The target was an acyl carrier protein from Bacillales: MNETIINEIKNTLMELKVLNLRIDEINPEQEIIYYGIQSVHFIQLIVKLETKYNIEFDDEVLHINKLSTVNKIAMYIEKKLDGENSIQIS

The starting binder was a nanobody, numbered sequentially along its chain: QVQLQESGGGLVQAGGSLRLSCAASGRSISDFMMGWFRQAPGKEREFVAAVSSSGRKTYNADSVKGRFTISRDNAKNTVSLQMNSLKPEDTAVYYCAAFRADKDTGDLEEYWGQGTQVTVSS

Every structure and change in binding described here was predicted by a computational model, and none was measured.

## Round 1: position 52

The first substitution was S to I at position 52 in CDR2, where serine only grazed the target's E56. The variant was predicted to bind worse, so the starting design remained the reference. Isoleucine made equally faint contact, and its greasy branch may have been a poor neighbour for a carboxylate.

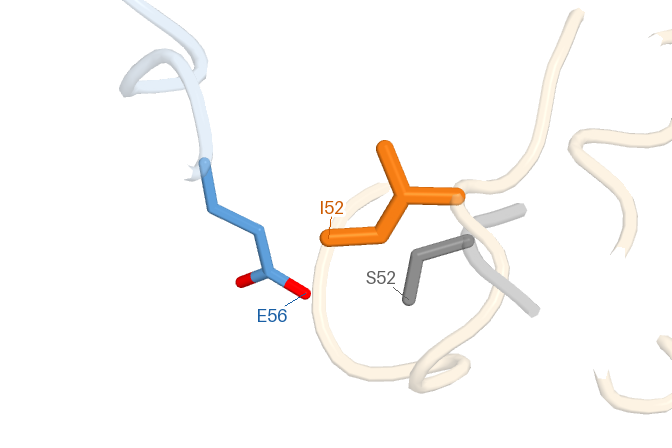
S to I at position 52 beside target E56, with the old side chain gray, the new one orange and target residues blue. These views use one predicted model apiece and draw its polar contacts as dashes; the text follows the consensus of the predictions, so the two can differ.

## Round 2: position 101

A to L at position 101 enlarged a CDR3 residue nestled against the target's V47, K48 and T51. The modelled interface deteriorated, and alanine stayed. Leucine lost contact with V47, while the binder's G106 lost its backbone hydrogen bond to K48. The extra bulk probably nudged the loop out of position.

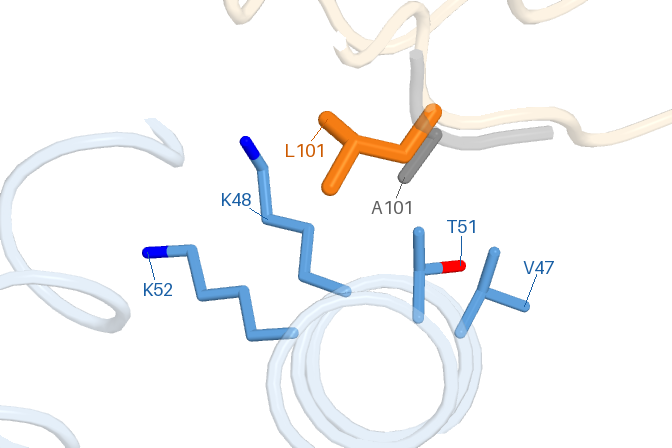
A to L at position 101, with target V47, K48 and T51.

## Round 3: position 110

E to S at position 110 shortened a CDR3 side chain that hydrogen-bonded to the target's Q44. This was predicted to be advantageous, and the variant became the reference. Serine only brushed Q44 here, although later models showed a hydrogen bond, and the binder's A101 slipped off target V47. These contacts did not explain the gain, but shedding a negative charge may have helped against an acidic protein.

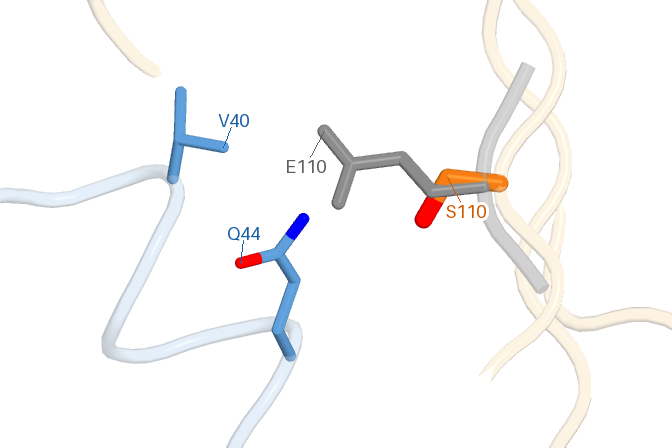
E to S at position 110, with target V40 and Q44.

## Round 4: position 57

K to H at position 57 replaced a CDR2 lysine that formed a salt bridge with the target's D58. The modelled interaction got stronger, and histidine joined S110 in the reference. The ring lay against target E56 and D59 and hydrogen-bonded to D59. Elsewhere, the binder's E44 went from packing against target Q38 to hydrogen-bonding with it. A snug fit at position 57 may have been worth more than the flexible salt bridge.

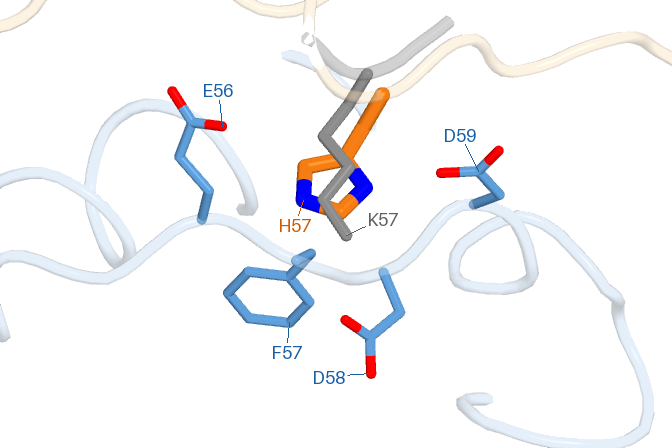
K to H at position 57, with target E56, F57, D58 and D59.

## Round 5: position 52

In the current reference, the binder's S52 hydrogen-bonded to the target's E56. With S to R at position 52, the design came out behind in the prediction and was dropped. Arginine formed salt bridges with target E50 and D59, leaned on E56 and hydrogen-bonded to the backbone of F57. However, the binder's H57 lost its packing with E56 and its bond to D59. Like isoleucine, arginine may have been too large for a spot suited to serine.

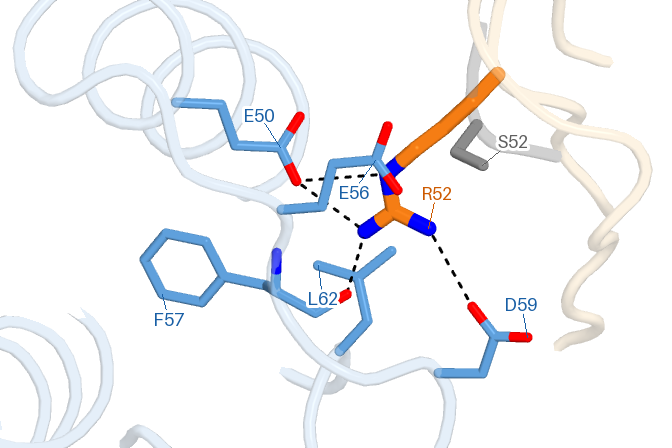
S to R at position 52, with target E50, E56, F57 and D59.

## Round 6: position 59

Y to T at position 59 removed a CDR2 ring that rested on the target's D59 and L62 and hydrogen-bonded to the backbone of its F57. The substitution was predicted to be damaging and was discarded. Threonine still touched L62 and bonded to its backbone, and the binder's H57 picked up target D58. That apparently could not replace tyrosine's reach and broad surface.

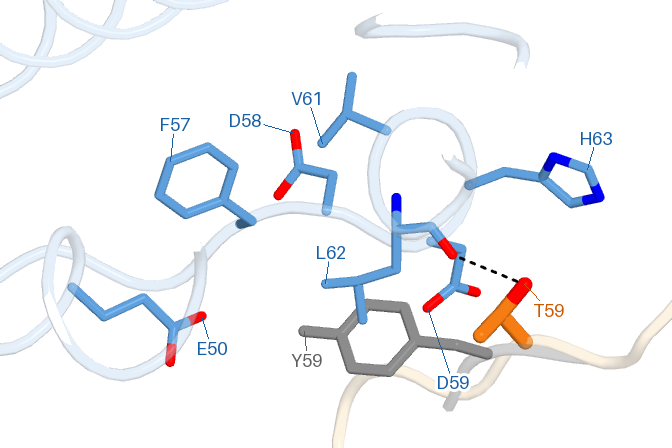
Y to T at position 59, with target F57, D59 and L62.

## Round 7: position 99

F to Y at position 99 added a hydroxyl to a CDR3 ring seated on the target's I43, Q44 and V47. The variant was predicted to bind far worse, so phenylalanine stayed. Tyrosine touched the same residues, but the binder's S110 lost its hydrogen bond to Q44. Burying a polar group in this largely hydrophobic patch was a plausible cause.

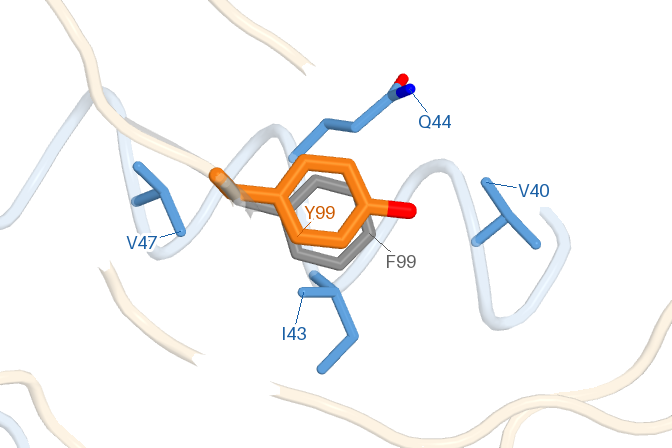
F to Y at position 99, with target I43, Q44 and V47.

## Round 8: position 53

S to G at position 53 stripped away a CDR2 side chain that scarcely reached the target's E56. It was predicted to be tolerated, with no clear gain, and the reference stood. Glycine made no consistent contact, suggesting that serine had contributed little.

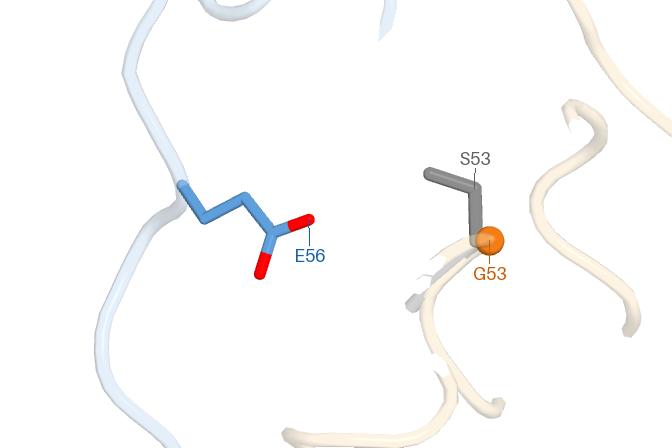
S to G at position 53, near target E56.

## Round 9: position 54

Next came S to P at position 54, a CDR2 residue hydrogen-bonded to the target's E56. The modelled interaction got weaker, and serine was retained. Proline only skimmed E56. With neither a hydroxyl nor a backbone NH, it had no hydrogen bond to offer, which likely accounted for the loss.

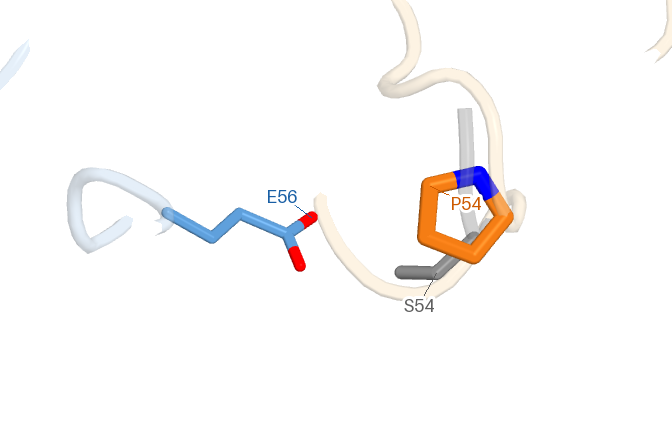
S to P at position 54, beside target E56.

## Round 10: position 108

L to W at position 108 enlarged a CDR3 residue lying against the target's Q44 and K48. The modelled interface deteriorated sharply, and leucine stayed. Tryptophan extended to target V47, but the binder's F99 and S110 both lost their hold on Q44. The big ring seemed to gain contact at its neighbours' expense.

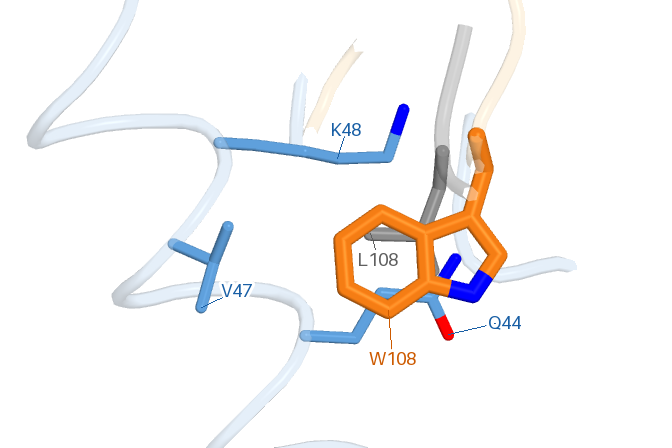
L to W at position 108, with target Q44, V47 and K48.

## Round 11: position 56

R to K at position 56 swapped positive residues in CDR2, where arginine lightly touched the target's E56 and D59. Predicted binding was essentially unchanged, and the reference kept arginine. Lysine made the same light contacts, so either seemed adequate beside these acids.

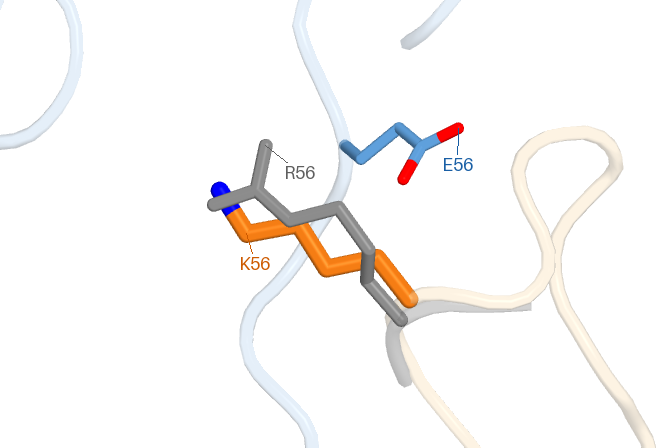
R to K at position 56, near target E56.

## Round 12: position 100

R to P at position 100 altered a CDR3 residue with only glancing contact to the target's V47. The variant came out far behind in the prediction and was set aside. The model could not place it confidently, leaving its contacts uncertain. Proline restricts the backbone and may have distorted the loop carrying the binder's F99 and A101.

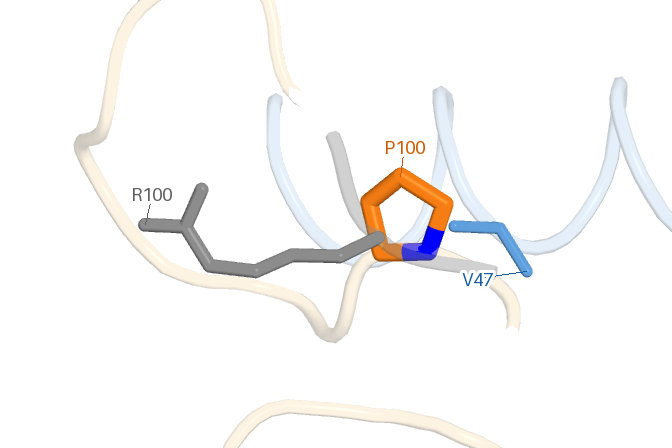
R to P at position 100, with the variant laid onto the reference's pose near target V47.

## Round 13: position 33

M to F at position 33 changed a CDR1 residue resting on the target's V47. The modelled interface improved, making this the new reference. Phenylalanine covered target I43 as well as V47, and the binder's R45 gained contact with target V40. The flat, nonpolar ring probably filled out the hydrophobic patch better than methionine had.

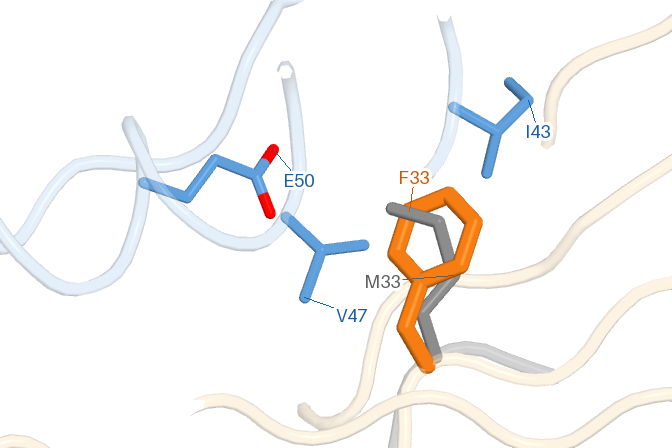
M to F at position 33, with target I43, V47 and E50.

## Round 14: position 102

D to T at position 102 removed a charge from a CDR3 residue that hardly met the target's T51. The modelled interaction held about level, and the substitution was not adopted. Threonine was similarly peripheral, and a new contact between the binder's L108 and target V47 brought no evident benefit.

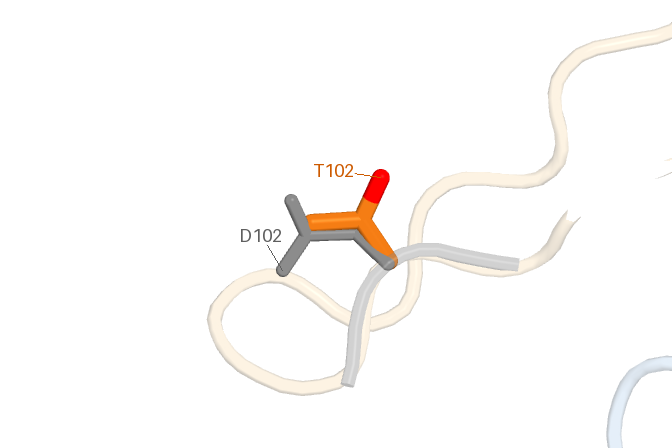
D to T at position 102, with no target residue close enough to be drawn.

## Round 15: position 58

T to D at position 58 changed a CDR2 residue whose backbone hydrogen-bonded to the target's D59. It was predicted to be tolerated, leaving the reference as it was. Aspartate kept only a faint contact with D59, which suggested that the bond had mattered little.

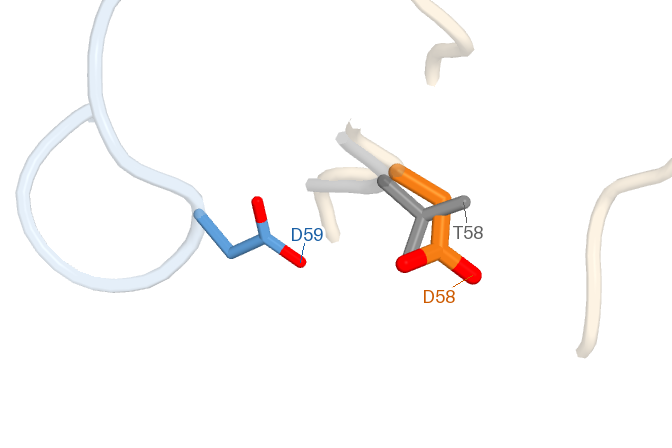
T to D at position 58, beside target D59.

## Round 16: position 57

H to I at position 57 replaced the ring that packed against the target's E56 and D59 and hydrogen-bonded to D59. The two designs came out about even in the prediction, and histidine remained. Isoleucine preserved the packing without the bond, hinting that shape mattered more here than polar pairing.

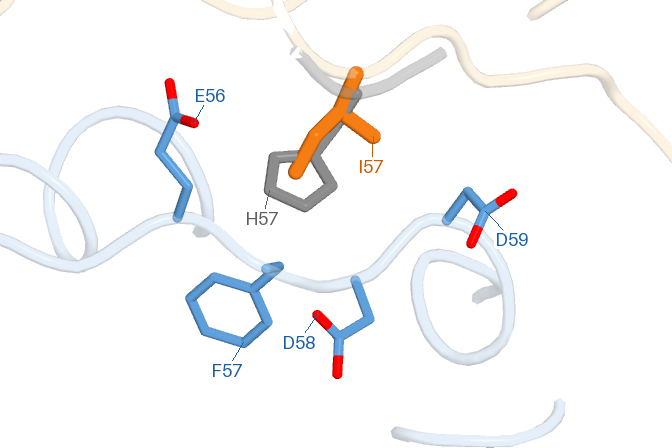
H to I at position 57, with target E56, F57, D58 and D59.

## The resulting design

The best design carried E to S at position 110, K to H at position 57 and M to F at position 33. It was predicted to bind far better than the start, with a confidently modelled interface.

Its sequence was: QVQLQESGGGLVQAGGSLRLSCAASGRSISDFFMGWFRQAPGKEREFVAAVSSSGRHTYNADSVKGRFTISRDNAKNTVSLQMNSLKPEDTAVYYCAAFRADKDTGDLESYWGQGTQVTVSS

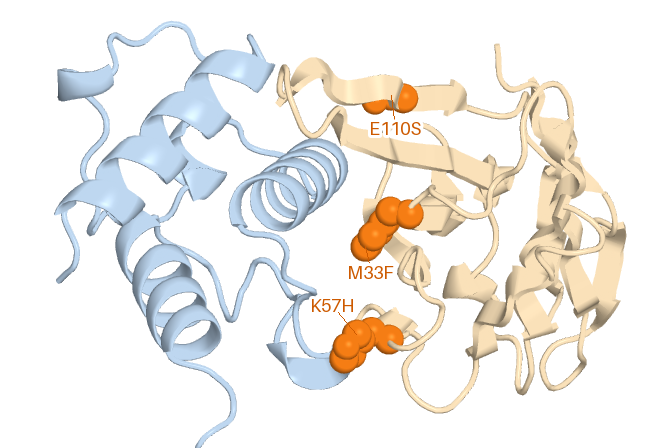
The final complex, with the target pale blue, the binder pale orange and the substituted side chains as orange spheres.

The predictions favored nonpolar cover for the target's helical V40, I43 and V47. The binder's F33 and F99 supplied it, alongside framework residues F37, F47 and W112, which were never varied. Around target Q44, K48 and T51, they favored modest side chains: alanine at binder position 101, leucine at 108 and serine at 110.

Along the target's acidic stretch from E56 to D59, the model preferred small hydrogen-bond donors at binder positions 52 and 54, a close-packing histidine or isoleucine at 57, and tyrosine at 59 reaching to target L62. Binder positions 53, 56, 58 and 102 accepted the substitutions tried. The changes to avoid, by these predictions, were a hydroxyl on the ring at 99, proline at 54 or 100, a shorter side chain at 59, and extra bulk at 52, 101 or 108, even when it brought new contacts.